Designing a helical minibinder for a DeoR-type helix-turn-helix protein

The target is an HTH deoR-type domain-containing protein from Pseudomonadota, possibly one domain of a longer chain. Its binding site spans the first helix, the end of a later helix and neighbouring loops. The binder has 91 residues in four helices. All structures and binding outcomes here are computed, and none has been measured.

Target sequence: MDTQRLFQIYLLLLPGEQVTAVQLAQATGASERTVYRDLQRLAQAGLQVHGAAGVGYRLREPAALPPLLLSADEMRALVAGAYAAQDSGDAAIAQASGSLLDKVRAIVPPRSRAKYGLRT

Starting binder: SLVKSVKKIMKNPEVKKAQKGAEKMIREHRRRRRRRRRRREEEEQLELLIVLLAMANAAGRVAIRRGDRELARYVERMEDILARRIARRLA

Backbone model:
């Protein structure tokens, strides 16, 4: 039972939005006191749950994939795709595409930007 | 909504089976190790992560079969996070 509720709480935090102990208690059917203990246990296990009573809690884990080695051609394709995705009707994808391009610009020397299809 | 999707997945017998299977393996491992003193708190934290990963794996399979792409995406992220935390503790 305890692990089922811990699993449920962690899943509810995964969108990355701030969630109150009251909201978690309502969703799980547990008391707020139980939810506070659950959040402390998740944090003690090393899961990056941050917050405080009265303020709310959020997950600060980066959504990290394993590192990838990309060829120059793969990087060019990724950059072209990211620009195309900025025009998508999905605001979350458009924002993520912009963030991706910012990261690429941070690691590519300015003189090499044309090589990968990066705009100004 | 995510709340509704999570309620459905918590009721799924496949997720419960994965939880209980992982807990059973943990109990059997503990019995084999009873004669050696260990740091209990770190072991309990690692064991929690293992159970959560087993449940996430089962929930991911169920979410894919149901076509719940949003839940499947969140569960995949959860699996990645849990796997990395487990790996760090085993290193």
């Amino acid at each position: 039972m305890d692990t089922q509720r811990l699993f449920q709480i962690y899943l509810l935090l995964l969108p990355g939005e701030q969630v109150t102990a009251v909201q978690l208690a309502q969703a799980t059917g547990a008391s707020e006191r139980t939810v506070y203990r659950d959040l402390q246990r998740l944090a003690q296990a090393g899961l990056q749950v941050h917050g405080a009573a009265g303020v709310g809690y959020r997950l600060r884990e980066p959504a990290a994939l394993p590192p990838l080695l990309l060829s120059a051609d793969e990087m060019r394709a990724l950059v072209a795709g990211a620009y195309a995705a900025q025009d998508s009707g999905d605001a979350a994808i458009a924002q993520a595409s912009g963030s991706l391009l910012d990261k690429v610009r941070a690691i590519v020397p300015p003189r090499s930007r044309a090589k990968y299809g990066l705009r100004t | 909504s995510l709340v509704k999707s999570v309620k459905k997945i918590m009721k799924n017998p496949e997720v419960k089976k994965a939880q209980k299977g992982a807990e059973k393996m943990i109990r059997e491992h503990r019995r084999r190790r009873r004669r050696r003193r260990r740091r209990r708190e770190e072991e309990e934290q690692l064991e929690l992560l293992i159970v959560l990963l087993a449940m996430a794996n089962a929930a991911g399979r169920v979410a894919i079969r149901r076509g719940d792409r949003e839940l499947a995406r969140y569960v995949e992220r959860m699996e990645d996070i849990l796997a990395r935390r487990i790996a760090r503790r085993l290193a």

Residues belong to the binder unless marked as the target's. At the start, M10, L52, M55, A56, A59 and M78 surround target F7, while L2 and V6 lie against target L12. Q19 and E23 hydrogen-bond to target T3, and R77 and R85 interact with target E61. Each design alters the current lead, initially this starting binder, at several positions at once, so explanations are inferences.

1. L52→R, R77→N and R89→K greatly reduce predicted binding. No reliable pose emerges, leaving only the old contacts as evidence. L52, in helix 3, rests on target L6 and F7, a nonpolar surface where a charge would probably be costly. The other changes replace arginines that hydrogen-bond to the target backbone. The starting binder stays the lead.

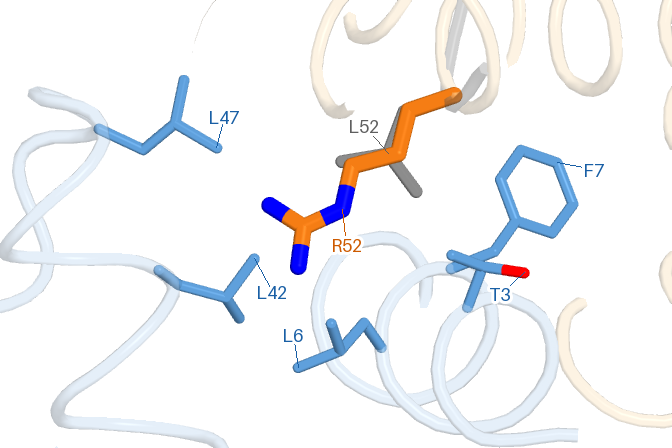
L52→R laid onto the earlier pose near target L6 and F7, with the old side chain gray, the new one orange and target residues blue. Each close-up shows one of several predicted models, with close polar atoms joined by dashes; the text counts only contacts that most of the models share.

2. With Q19→A, M78→A and R85→F, predicted binding is reduced. A19 cannot keep the hydrogen bonds to target T3 and Q4. A78 retains target Y10 but gives up target F7 and L14. F85 spreads over the loop around target L47, losing arginine's backbone hydrogen bond and its salt bridge to target E61. R77 and R84 form bridges to that glutamate instead, apparently without making up the losses.

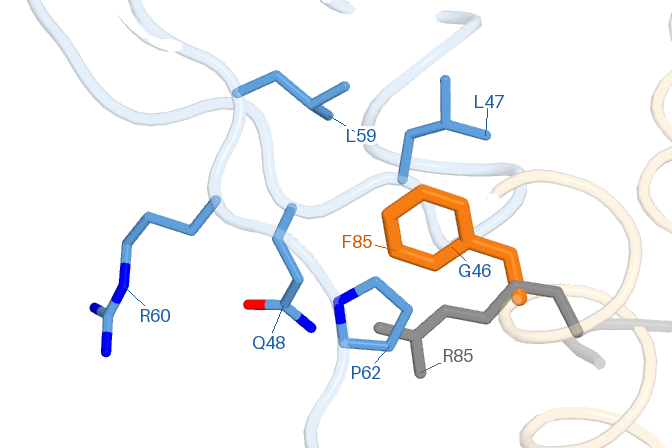
R85→F near target G46, L47, Q48 and P62, with the old binder laid onto the new pose.

3. Predicted binding is sharply reduced by M55→Q, R85→E and R89→I, and the complex cannot be modelled with confidence. Glutamine brings a polar group to where methionine lies on target F7. E85 would set a negative charge near target E61, and I89 has no side-chain donor for the backbone of target A45. Any of these could contribute.

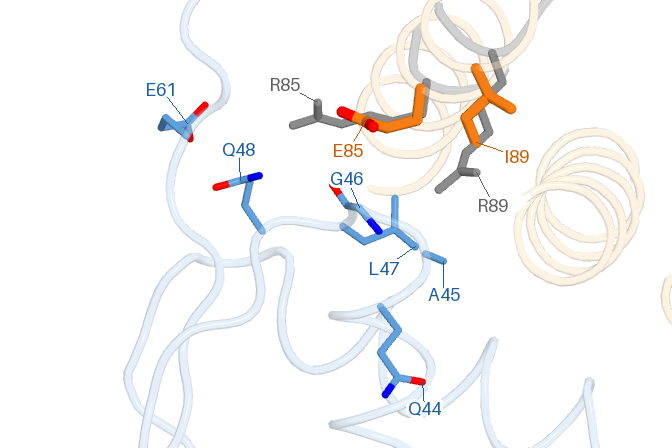
R85→E and R89→I near target A45, G46 and E61.

4. Q45→M, L49→M and R77→K leave predicted binding much reduced. M45 still touches target Q44 and A45 but loses a backbone hydrogen bond, and M49 draws away from target A45 and L47. K77 exchanges two backbone hydrogen bonds for a salt bridge to target E61, while R85 loses its own bridge there. A new ion pair may simply displace an existing one.

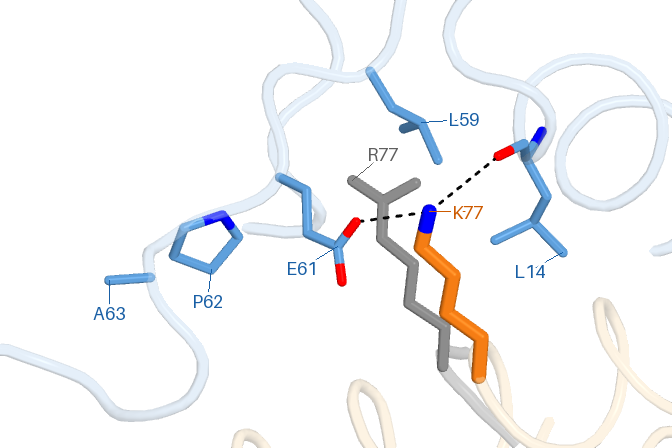
R77→K beside target L14 and E61.

5. The changes E23→W, D80→N and I81→V reduce predicted binding. W23 rests against target T3 without glutamate's hydrogen bond. In helix 4, the shorter V81 no longer reaches target E61, and the R85 salt bridge disappears too. Position 80 has no stable contact either way, so the lost interactions are the likelier cause.

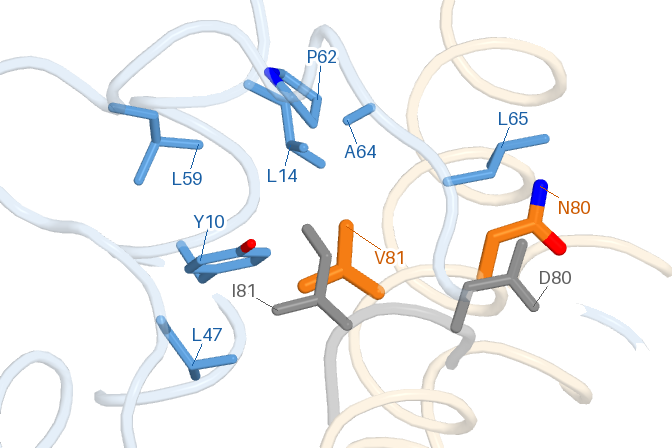
I81→V and D80→N, with target Y10, L47 and P62.

6. For L49→F, M55→L and R85→H, predicted binding is reduced. F49 keeps the same partners, target A45 and L47, and L55 keeps target F7 but not target Q4. H85, shorter than arginine and usually neutral, hydrogen-bonds to target E61 but loses the salt bridge and the bond to target G46. Q19, Q45 and L82 also shed contacts, so the cost may be spread out.

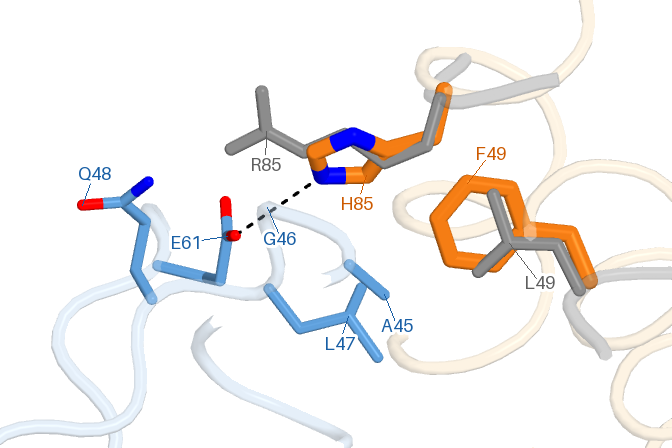
R85→H and L49→F near target A45, L47 and E61.

7. Q45→N, R77→F and R85→Y leave predicted binding essentially unchanged. N45 keeps the backbone bond to target Q44 and adds a hydrogen bond to target R41. F77 lies on target L14 without arginine's hydrogen bonds, while Y85 both contacts target L47 and hydrogen-bonds to target E61. Gains and losses seem to cancel, and the starting binder remains the current lead.

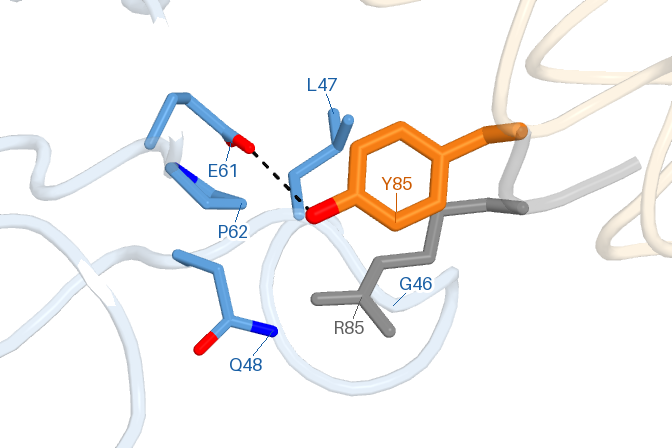
R85→Y beside target L47 and E61.

8. With L2→Y, V3→W and M55→L, predicted binding is improved. In helix 1, V3 only grazes target L12, whereas the broad ring of W3 covers target L12, V19, Q23 and A27. Y2 stays on target P15 and hydrogen-bonds to the backbone of target L11. L55 sits on target T3 and F7. The added aromatic packing plausibly outweighs the loss of both hydrogen bonds to target T3. This design becomes the current lead.

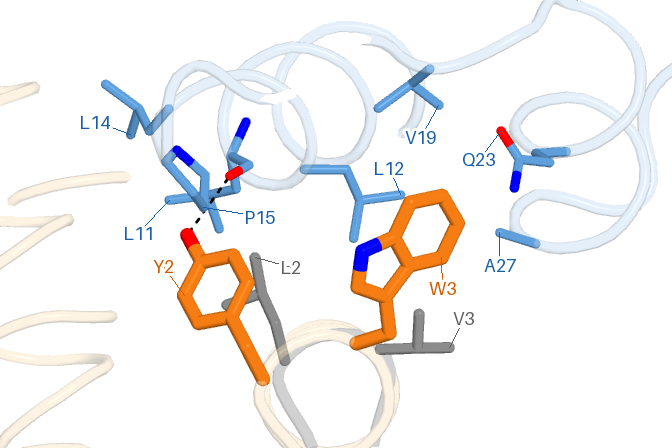
L2→Y and V3→W with target L11, L12, P15, V19, Q23 and A27.

9. Predicted binding is reduced after K7→P, Q45→R and Y74→F. Position 7 hardly meets the target, but proline lacks a backbone NH and may disturb helix 1. R45 keeps its packing but loses the hydrogen bond to the backbone of target Q44. F74 preserves tyrosine's contacts with target L14 and P15, making it a less obvious cause.

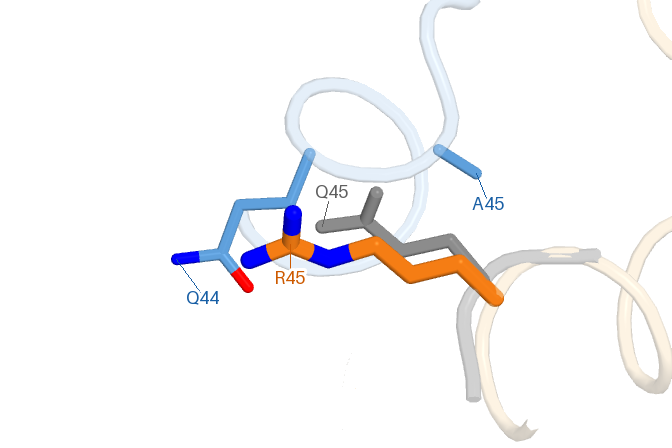
Q45→R beside target Q44 and A45.

10. V62→A, I64→V and L82→F bring a large reduction in predicted binding. F82 adds target Y10 to the existing contact with target L47, although Q45 loses its backbone hydrogen bond. Positions 62 and 64 make no lasting target contact, and trimming them might loosen the binder's own fold. The contacts do not explain so large a drop.

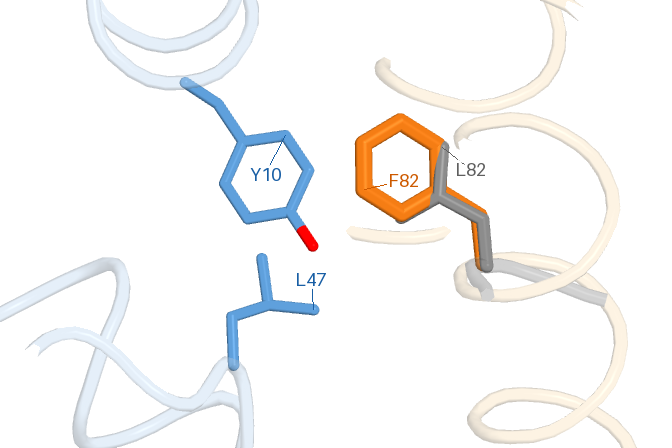
L82→F beside target Y10 and L47.

11. Under V6→A, D80→S and I81→F, predicted binding is strongly reduced. A6 keeps target L11 but loses target L12, and the bulkier F81 moves from target E61 to target L47 and Q48. Position 80 remains out of contact. Along helix 3, L49, L52 and L55 each lose a partner, suggesting a poorer fit that the restored hydrogen bonds to target T3 cannot repair.

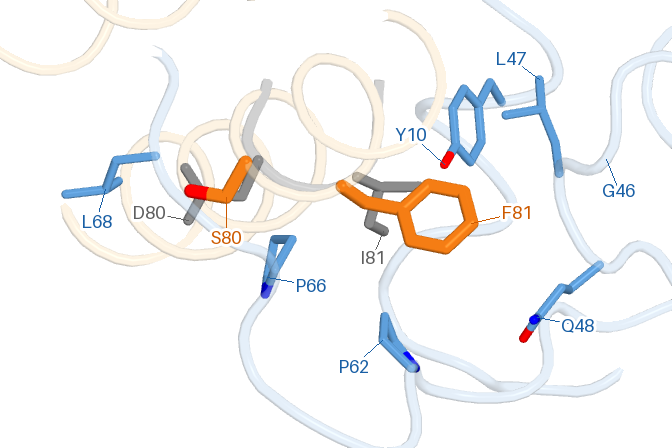
I81→F and D80→S near target L47, Q48 and P62.

12. H29→R, L55→Q and R85→E reduce predicted binding. Position 29 is not engaged with the target. Q55 stays on target F7 but loses target T3, and is less suited than leucine to an aromatic face. E85 forfeits the bond to target G46 and the bridge to target E61, as expected when a positive hydrogen-bond donor becomes a negative acceptor.

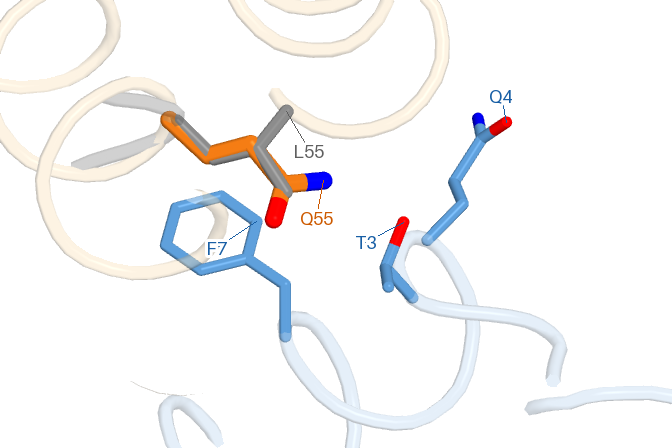
L55→Q with target T3, Q4 and F7.

13. Predicted binding is improved by K7→R, V15→I and Q45→F. R7 makes no stable contact, while the slightly larger I15, in helix 2, settles against target Q4. F45 gives up a hydrogen bond but lays its ring across target R41, Q44 and A45. L71 and V75 also gain contact with target L11. Broader packing is the likely benefit, and all three changes enter the current lead.

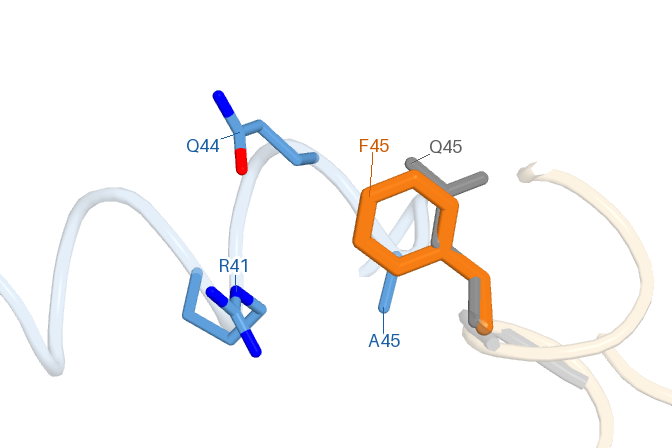
Q45→F with target R41, Q44 and A45.

14. After W3→Y, K16→L and R77→Y, predicted binding is about the same. The smaller Y3 keeps only target L12 from the patch that tryptophan covers, and L16 brushes target Q4 just as lysine does. Y77 trades backbone hydrogen bonds for packing on target L14, L65 and P66, which may offset the loss at position 3. Design 13 stays the current lead.

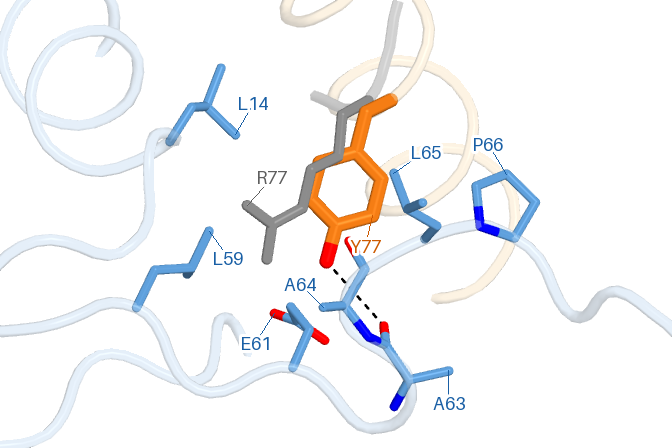
R77→Y near target L14, L65 and P66.

15. V6→A, F45→H and R89→Q give reduced predicted binding. A6 again loses target L12. H45 restores the backbone bond to target Q44 but leaves target R41. Q89, shorter than arginine, no longer holds the backbone of target Q44 and A45. One recovered hydrogen bond seems too little to cover these losses.

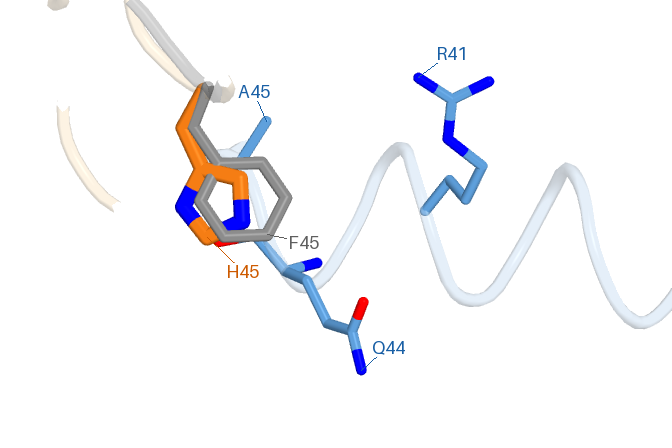
F45→H with target R41, Q44 and A45.

16. With I9→M, L52→V and R85→K, predicted binding is reduced. Position 9 has little contact before or after, and K85 preserves both the bond to target G46 and the bridge to target E61. The clearest loss is at V52, which keeps target F7 but not target T3 or L6. Leucine's extra reach probably matters in this pocket.

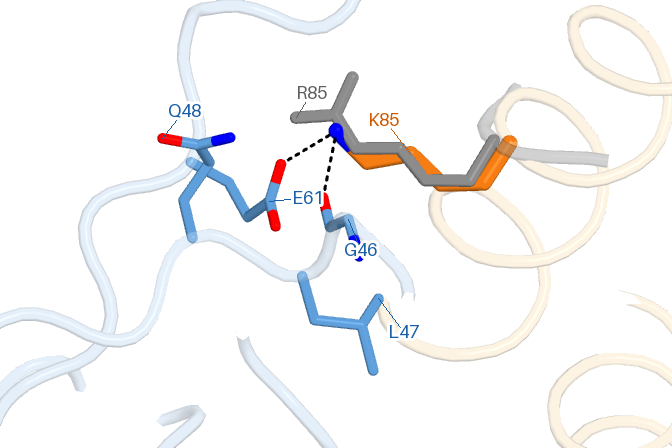
R85→K beside target G46, L47 and E61.

17. V51→R, M78→A and L82→F improve predicted binding. R51 keeps the contact with target T3. A78 shrinks back to target Y10 alone, while F82, one helical turn away, engages target F7, Y10 and L47. M78→A and L82→F appear separately in designs 2 and 10, both predicted to bind less well. Together, the alanine may make room for the ring to reach target F7, though no design isolates the pair. All three changes are kept.

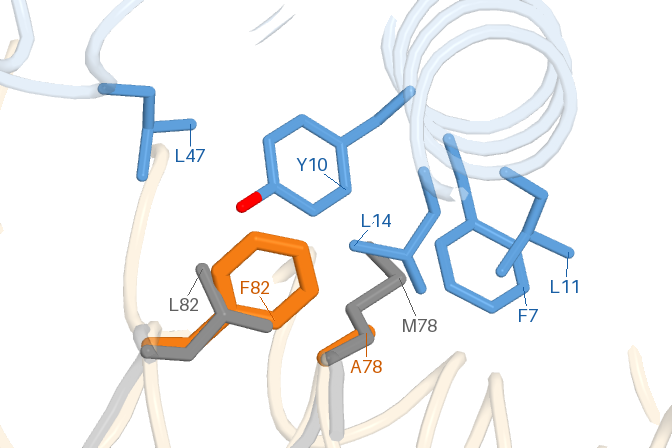
M78→A and L82→F with target F7, Y10 and L47.

Design 17 is the best overall, with a confidently modelled interface and predicted binding greatly improved over the start. It carries L2→Y, V3→W, K7→R, V15→I, Q45→F, V51→R, M55→L, M78→A and L82→F.

Final binder: SYWKSVRKIMKNPEIKKAQKGAEKMIREHRRRRRRRRRRREEEEFLELLIRLLALANAAGRVAIRRGDRELARYVERAEDIFARRIARRLA

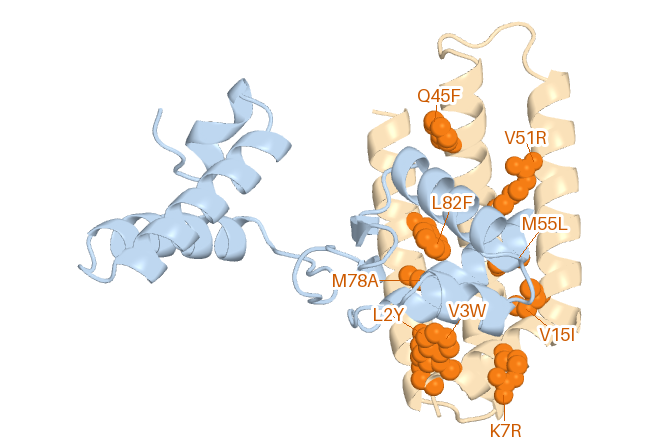
The final complex, with the target pale blue, the binder pale orange and side chains that differ from the start as orange spheres.

The predictions favor a nonpolar core around target F7, supplied by M10, L52, L55, A56, A59 and F82, with a small residue at 78 beside the ring at 82. They also favor aromatic side chains at the edges: Y2 by target L11 and P15, W3 across target L12, V19, Q23 and A27, and F45 over target Q44 and A45. At the polar rim, the preferred design uses R85 for target G46 and E61, and R89 for the backbone of target Q44 and A45. Position 77, against target L14, appears to accept arginine or an aromatic ring, and tyrosine at 85 also seems tolerable.

The predictions argue against a charged or shorter residue at 52, glutamine at 55, alanine at 6, glutamate at 85, proline within helix 1, and replacing I81 with valine or phenylalanine. Each of these preferences is inferred from changes made in groups.